Side-chain edits in a minibinder directed at a CARD domain-containing protein

The target, a CARD domain-containing protein from Percomorphaceae, was represented by this sequence: MEPEHRAVLRKFRVHLSDQLLVSDSIVPFLFQEGVLTEAQVEQVEGQLTNRQKNLKLLDILPNRGPRAFGAFLEALQDFSWIRDQLLLELQNTASAGTPGENTPGTGSTGENIPAEHTGTRSPGEN

The starting binder had 86 residues: DIEEAYEEAVESIIAQFSPDQARLIRRLVRRSPKYLRFRIRKARAASGGGARSRRRIIRRVLRRNIRKFRRFIRHIARRKRLYARQ

Predicted complex (target, then binder):
Amino acid sequence: MEPEHRAVLRKFRVHLSDQLLVSDSIVPFLFQEGVLTEAQVEQVEGQLTNRQKNLKLLDILPNRGPRAFGAFLEALQDFSWIRDQLLLELQNTASAGTPGENTPGTGSTGENIPAEHTGTRSPGEN
Amino acid sequence: DIEEAYEEAVESIIAQFSPDQARLIRRLVRRSPKYLRFRIRKARAASGGGARSRRRIIRRVLRRNIRKFRRFIRHIARRKRLYARQ
């Protein structure tokens, strides 16, 4: 996972742990997409409280490769106000980020824009 | 047919929700079929049971997932209200 994605998850850790219900939609989607293994699904779902489930997921995600953050954002489509807060923080962290090569026609977020572009912004040379 | 039985159970529950909420539940059901199969497989292995036990376990897993969707919808609505009041 890119360092700036890790930083966003760290900054929002308490907020995410308070707001999410990961076991009901997020974990199933991350498993479907191959981000979580069967063992990791059981680790998350085996926690005693919802907050502990949320926190366990947040501890696993940084170690799940370069696509884990984008998949997590896609899993947050039902928590769009939270997803948008994470995306705004990524823009602020990228400092003077290039305005969007957003998804064509939709202005959608997550996997189409900055996760990969921000991490590799060659036009920072712009 | 396991997925068919699950979809039938979802359709019966969806009638209790608004059209927008029903659309959400259908999306969630169709989004993660590997997860459903995984949970059924694990529940069957834990029981070790025969054919009747197996059917009961599959039905229990399906009902539990649907109860999760009700909780999920209430949670989303509550958190949206709290966010809107900031």

The site comprised two adjoining patches. Binder helix 3 lay against target Pro28, Phe31 and Val41, beside the acidic Glu38, Glu42 and Glu45. Binder helix 4 crossed target Leu21, Asp24, Asp78, Phe79 and Trp81, while helix 2 approached target Ser25, Phe29 and Gln77. None of the binders was made or assayed, and all structures and binding effects were computed. Each mutant was built on, and compared with, the best design so far, termed the template. Edited residues always belonged to the binder.

The first mutant carried Phe72→Trp in helix 4, where the phenyl ring rested against target Leu21, Asp24, Ser25, Asp78 and Phe79. Set against the template, it was predicted to be the inferior binder. Tryptophan reached the same residues, but binder Ile76 lost contact with target Asp78, suggesting that the larger ring crowded its neighbour.

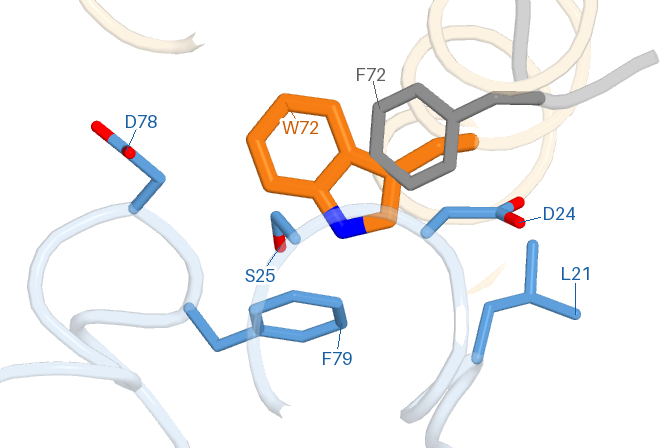
Phe72→Trp among target Leu21, Asp24, Ser25, Asp78 and Phe79, with the old side chain gray, the new one orange and target residues blue. Each close-up shows one of several predicted models, with close polar atoms joined by dashes; only those that persist from model to model count as bonds in the text.

Farther along helix 4, Lys80→Val replaced a lysine that lay against target Trp81. Binding was expected to be weaker than the template's. Valine still touched Trp81, but binder Arg71, His75 and Ile76 lost their respective contacts with target Leu21, Phe79 and Asp78. A β-branched residue, poorly suited to helices, may have disturbed the seating of this one.

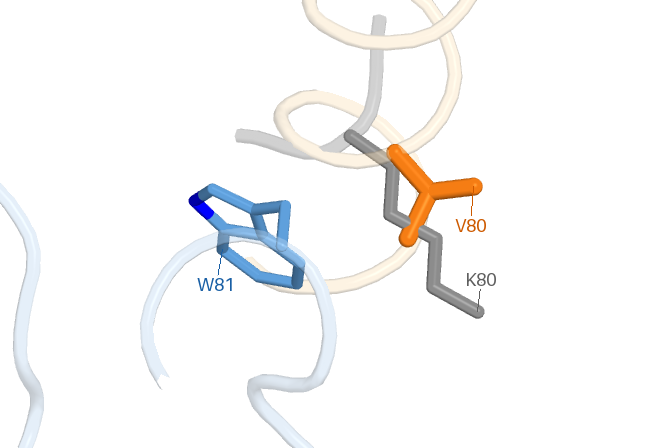
Lys80→Val beside target Trp81.

In helix 2, Leu28→Asn altered a residue in contact with target Ser25. Its introduction left predicted binding essentially unchanged. Asparagine formed a hydrogen bond to target Asp78 instead, apparently an even exchange on this polar surface.

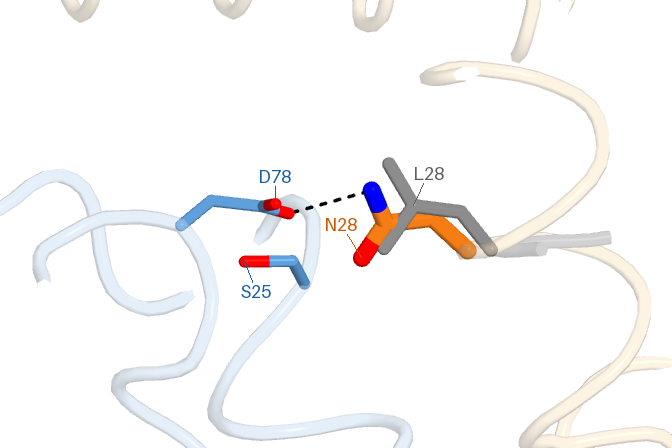
Leu28→Asn with target Ser25 and Asp78.

The next mutant combined Tyr35→Lys, Phe69→Glu and Lys80→Arg. Tyr35, in helix 3, covered target Pro28 and Phe31 and hydrogen-bonded to Glu45; in helix 4, Phe69 grazed target Asp24 and Lys80 met Trp81. Predicted binding fell sharply. The binder could not be placed reliably on the target, and this mutant alone could not distinguish the lost tyrosine ring from other causes, such as a new carboxylate near target Asp24.

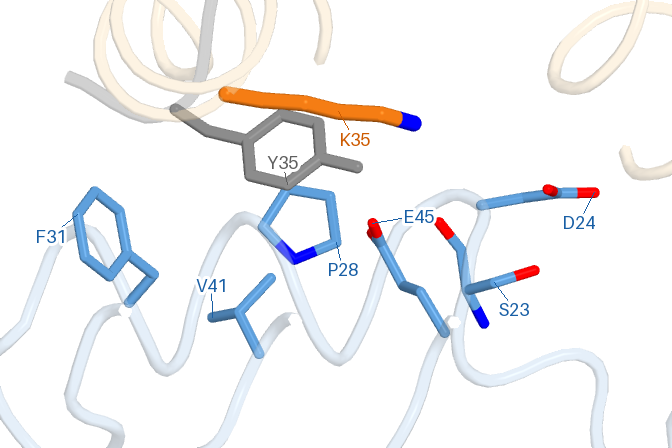
Tyr35→Lys, laid onto the earlier design's pose, with target Pro28, Phe31, Val41 and Glu45.

Arg39→His changed a helix 3 residue that formed a salt bridge with target Glu45. Incorporating it did not appreciably alter predicted affinity. Histidine hydrogen-bonded to the same glutamate, so a polar partner seemed sufficient there.

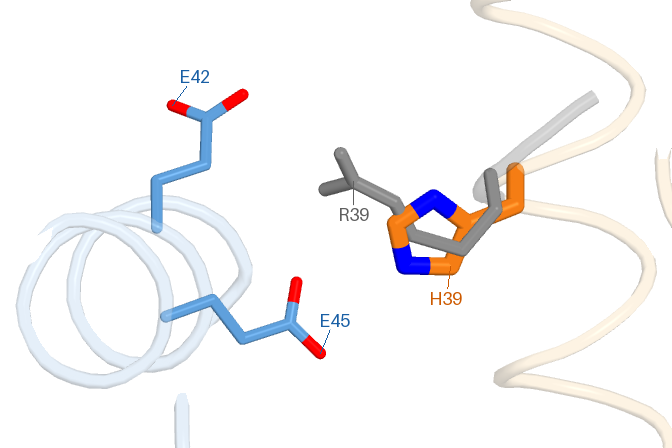
Arg39→His near target Glu42 and Glu45.

Ser32→Met, Tyr35→Arg and Phe72→Met were made together. Ser32, in the loop before helix 3, touched target Pro28 and hydrogen-bonded to the Phe29 backbone, while Tyr35 and Phe72 supplied a ring to each patch. The modelled interface bound far worse. Met32 lacked the hydrogen bond, and Met72 no longer reached target Asp78 or Phe79. Arg35 lay on target Pro28, Phe31 and Val41 and paired with Glu45, but binder Phe38 withdrew from Phe31 and Val41. The new salt bridge apparently could not offset these combined losses.

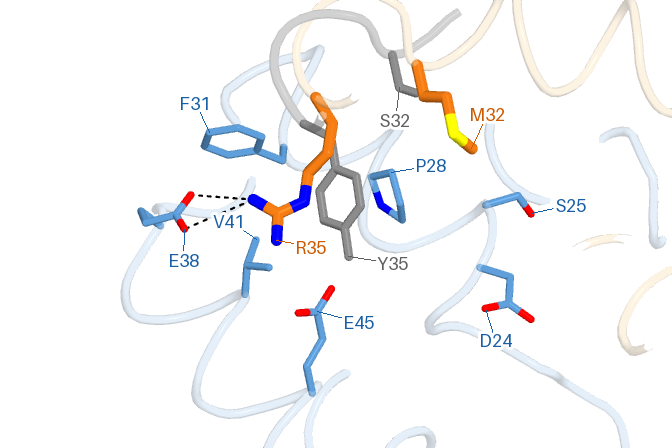
Tyr35→Arg and Ser32→Met near target Pro28, Phe31, Val41 and Glu45.

Another mutant joined Tyr35→Leu with Arg71→Phe and Phe72→Glu. It replaced the tyrosine over target Pro28 and Phe31, an arginine touching target Leu21, and the ring between target Asp24 and Asp78. Compared with the template, its predicted binding was far inferior, and no dependable bound arrangement emerged. A glutamate between aspartates would plausibly be repelled, although its effect was not isolated.

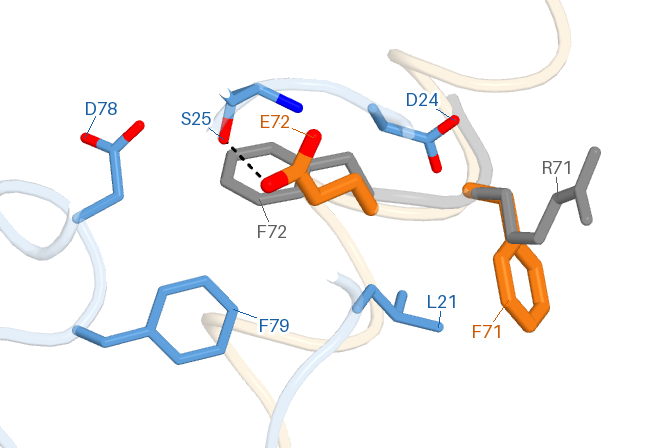
Phe72→Glu and Arg71→Phe with target Leu21, Asp24, Ser25, Asp78 and Phe79.

Arg31→Lys, Phe38→Val and Lys42→Ile followed as a group. Arg31, in helix 2, lay on target Phe29 and hydrogen-bonded to Gln77 and the Glu74 backbone. In helix 3, Phe38 contacted target Phe31, Glu38, Val41 and Glu42, and Lys42 formed a salt bridge with that last glutamate. Binding was expected to be much weaker than the template's, and the position of the binder became uncertain. Removal of the guanidinium group, the ring or the charge pair could each have contributed.

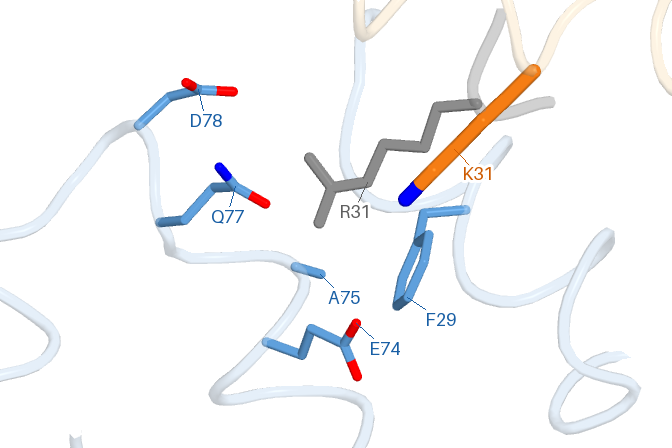
Arg31→Lys, laid onto the earlier design's pose, with target Phe29, Glu74, Ala75, Gln77 and Asp78.

Arg27→Trp exchanged a helix 2 residue resting on target Gln77. With this edit, computed binding stayed about where it had been. Tryptophan kept the contact, and binder Arg71 gained a salt bridge to target Asp24, while binder Arg31 and Ser32 lost hydrogen bonds to target Gln77 and Phe29, respectively. These changes may have cancelled out.

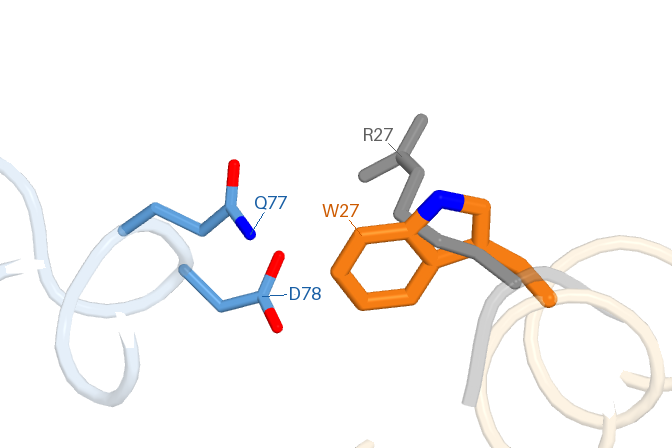
Arg27→Trp beside target Gln77 and Asp78.

The combination of Arg27→Val, Tyr35→Lys and Tyr83→Phe spanned the site, altering residues that touched target Gln77, the Pro28 and Phe31 patch, and Trp81, respectively. The prediction was a steep drop in binding, with no credible placement of the binder. Suspicion fell on Tyr35→Lys, shared with an earlier mutant that had behaved similarly, but the other edits could not be judged separately.

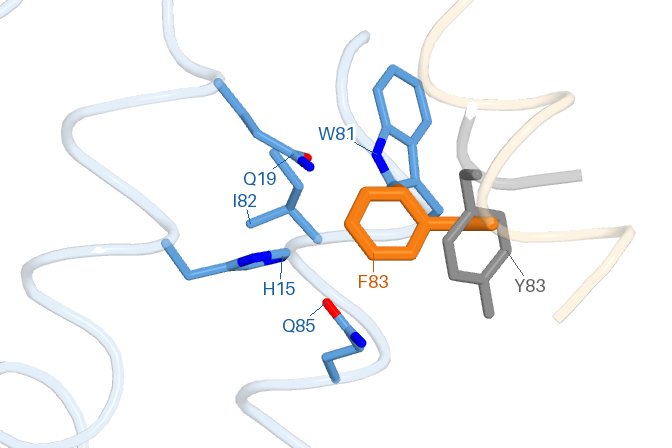
Tyr83→Phe near target His15, Gln19, Trp81, Ile82 and Gln85.

Ser32→Lys, Tyr35→Phe and Phe38→Gly were then combined. They removed the hydroxyls that bonded to the target Phe29 backbone and Glu45, along with the ring covering target Phe31 and Val41. Incorporating them greatly reduced predicted affinity and left the binding mode unresolved. Glycine offers no side chain for packing and tends to destabilize helices, so the result said little about whether phenylalanine alone could serve at position 35.

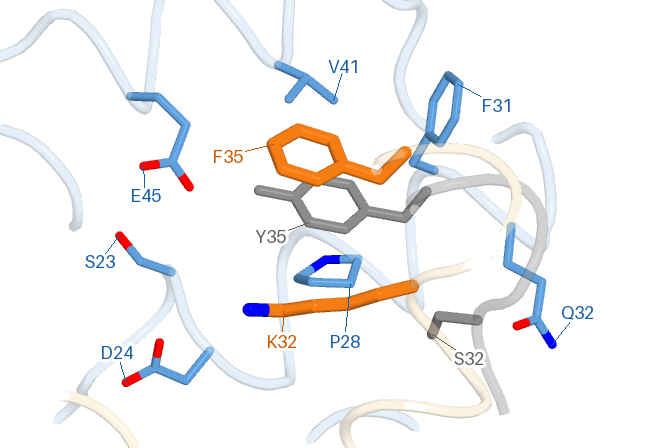
Tyr35→Phe and Ser32→Lys with target Pro28, Phe31, Gln32 and Glu45.

Tyr35→Lys was also examined alone, replacing only the residue that covered target Pro28 and Phe31 and bonded to Glu45. The interface was predicted to bind far worse, again without a reliable pose. This edit was therefore sufficient for a loss as severe as those in the combinations containing it. Although lysine could in principle pair with target Glu45, it probably could not replace a broad, rigid ring on the hydrophobic surface.

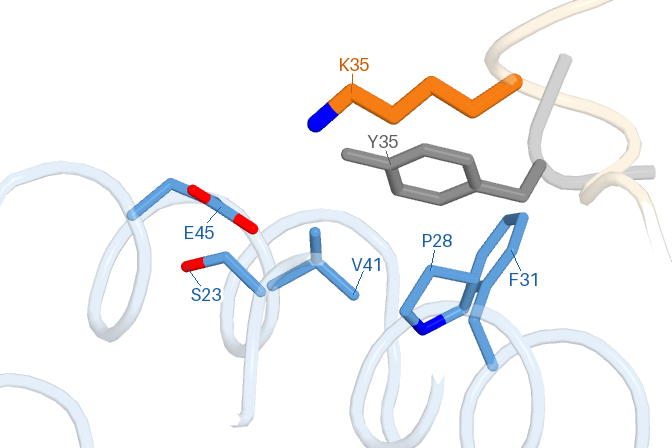
Tyr35→Lys with target Ser23, Pro28, Phe31, Val41 and Glu45.

The next mutant contained Arg27→Ser, Lys68→His and Phe72→Trp. Arg27 had touched target Gln77, Lys68 in helix 4 had touched target Asp24, and Phe72 had reached from there to Phe79. Against the template, modelled binding proved inferior. Ser27 made no lasting contact, His68 hydrogen-bonded to target Asp24, and Trp72 missed Phe79. Binder Ile76 left target Trp81, and binder Arg31 and Ser32 lost hydrogen bonds. The decline agreed with that for Phe72→Trp alone, though the other edits may have shared in it.

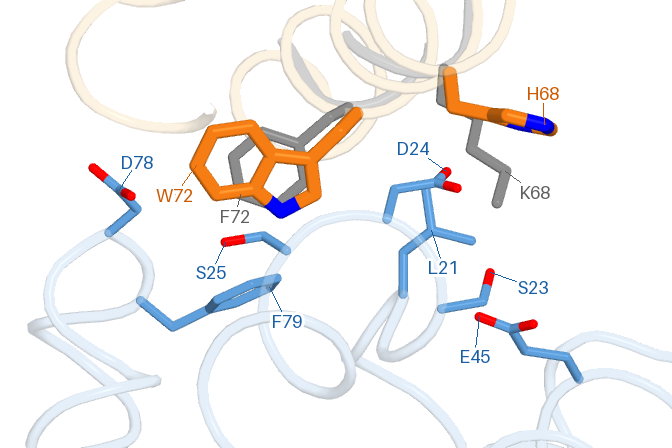
Phe72→Trp and Lys68→His near target Leu21, Asp24, Ser25, Asp78 and Phe79.

His75→Ser shortened a helix 4 residue that contacted target Leu21 and Phe79 and hydrogen-bonded to the Gln19 backbone. Binding was expected to be on par with the template's. Serine only brushed Leu21, which binder Arg71 no longer touched. Binder Arg79, however, moved its hydrogen bond from the backbone of target Asp18 to that of Gln19, perhaps substituting for the histidine.

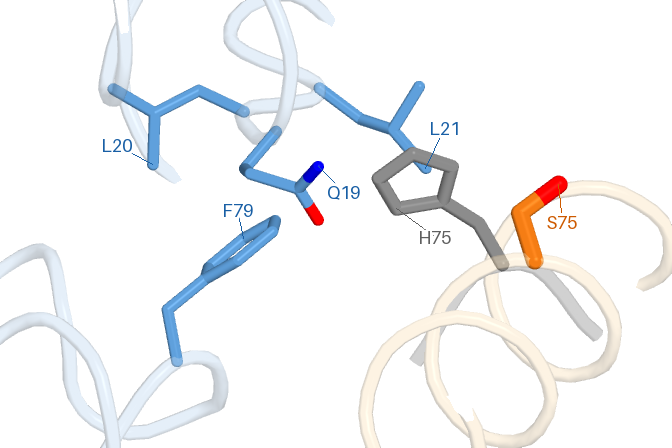
His75→Ser with target Gln19, Leu20, Leu21 and Phe79.

His75→Asn replaced the same histidine, with its contacts to target Gln19, Leu21 and Phe79. Its introduction improved predicted binding, and this mutant became the template. Binder Arg79 again switched to the target Gln19 backbone, and Arg71 again left Leu21. This time, however, both Asn75 and Arg79 packed against target Leu21, and that fuller coverage may explain the advantage over serine.

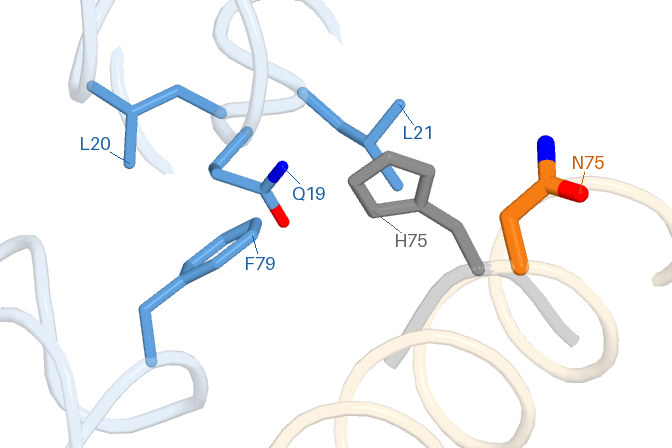
His75→Asn with target Gln19, Leu20, Leu21 and Phe79.

On the Asn75 template, Ile76→Lys altered a helix 4 residue lying against target Phe79. Computed binding went down substantially. Lysine left the ring to form a salt bridge with target Asp78, and binder Arg27 and Leu28 lost their contacts with target Gln77 and Ser25. New polar bonds from binder Arg71 and Arg79 did not compensate, suggesting that hydrophobic cover of target Phe79 mattered more than added charge pairs.

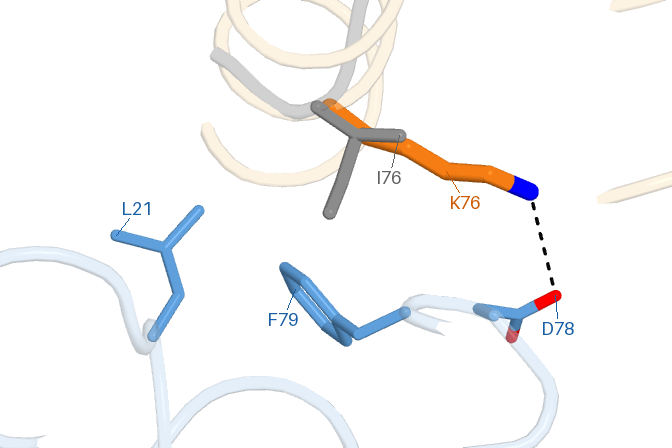
Ile76→Lys with target Leu21, Asp78 and Phe79.

Phe38→Trp, Phe72→His and the reversion Asn75→His were introduced together. Phe38 had contacted target Phe31, Glu38, Val41 and Glu42; Phe72 had touched target Leu21, Asp24, Asp78 and Phe79; and Asn75 had rested on Leu21. The edits raised predicted affinity, and the mutant was carried forward as the template. Trp38 retained target Phe31 and Val41 while hydrogen-bonding to Glu38, and His72 lay on target Ser25, Asp78 and Phe79 while hydrogen-bonding to Asp78. His75 regained its original contacts. Binder Lys68 engaged target Ser23, Asp24 and Glu45, although Arg27 and Leu28 lost their contacts with target Gln77 and Ser25. Rings bearing a hydrogen-bond donor plausibly suited these acid-bordered hydrophobic surfaces, but no single edit could be credited.

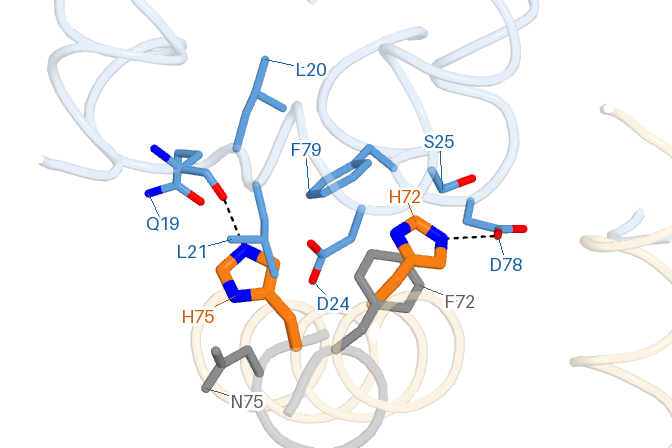
Phe72→His and Asn75→His with target Gln19, Leu21, Asp24, Ser25, Asp78 and Phe79.

In this template, Arg39→Lys replaced a helix 3 arginine bridging target Glu42 and Glu45. The modelled interface bound much as before, and the edit was not retained. Lysine kept only the Glu45 salt bridge, and binder Arg79 gained a hydrogen bond to target Gln19. As with histidine, keeping a polar link to Glu45 appeared to be enough.

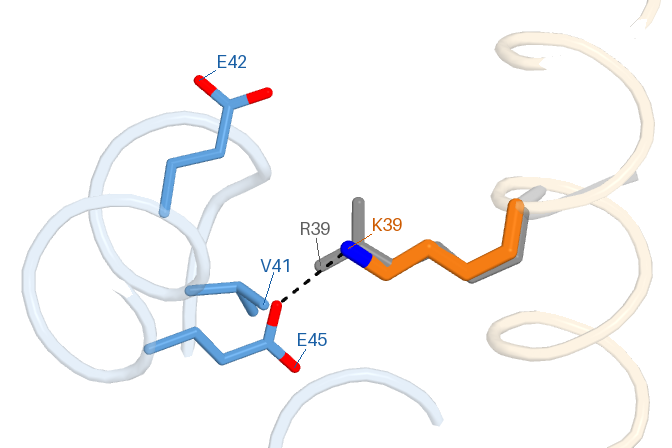
Arg39→Lys with target Val41, Glu42 and Glu45.

The best design overall was thus the mutant bearing Trp38, His72 and the restored His75: DIEEAYEEAVESIIAQFSPDQARLIRRLVRRSPKYLRWRIRKARAASGGGARSRRRIIRRVLRRNIRKFRRHIRHIARRKRLYARQ

It differed from the start only by Phe38→Trp and Phe72→His, yet was predicted to bind far better, with a confidently modelled interface.

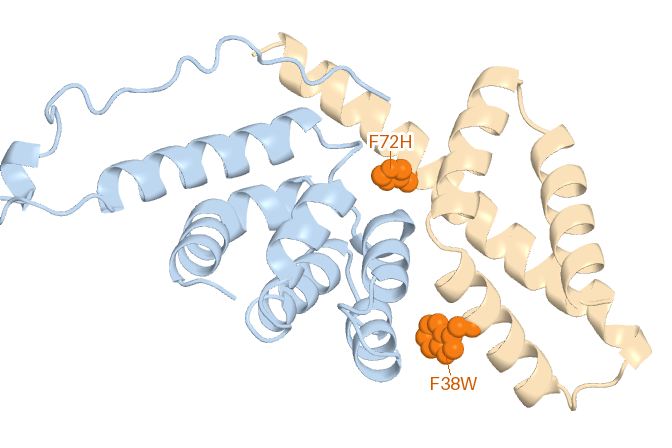
The final complex, with the target pale blue, the binder pale orange and side chains differing from the start as orange spheres.

Overall, the predictions favored a binder that covered the target's hydrophobic patches while offering donors to the surrounding acids. Binder Tyr35 over target Pro28 and Phe31, and Ile76 against target Phe79, had the clearest support, since lysine alone at either position was very costly. Tryptophan at binder position 38 and histidine at 72 were favored as a pair, each combining ring packing with a hydrogen bond to a target carboxylate. Binder positions 27, 28 and 39 tolerated the single edits tried, and position 75 accepted histidine, asparagine or serine, with asparagine preferred in the starting background. The predictions argued against tryptophan at 72, valine in place of Lys80 beside target Trp81, and, above all, giving up hydrophobic packing for positive charge merely because the site was acidic.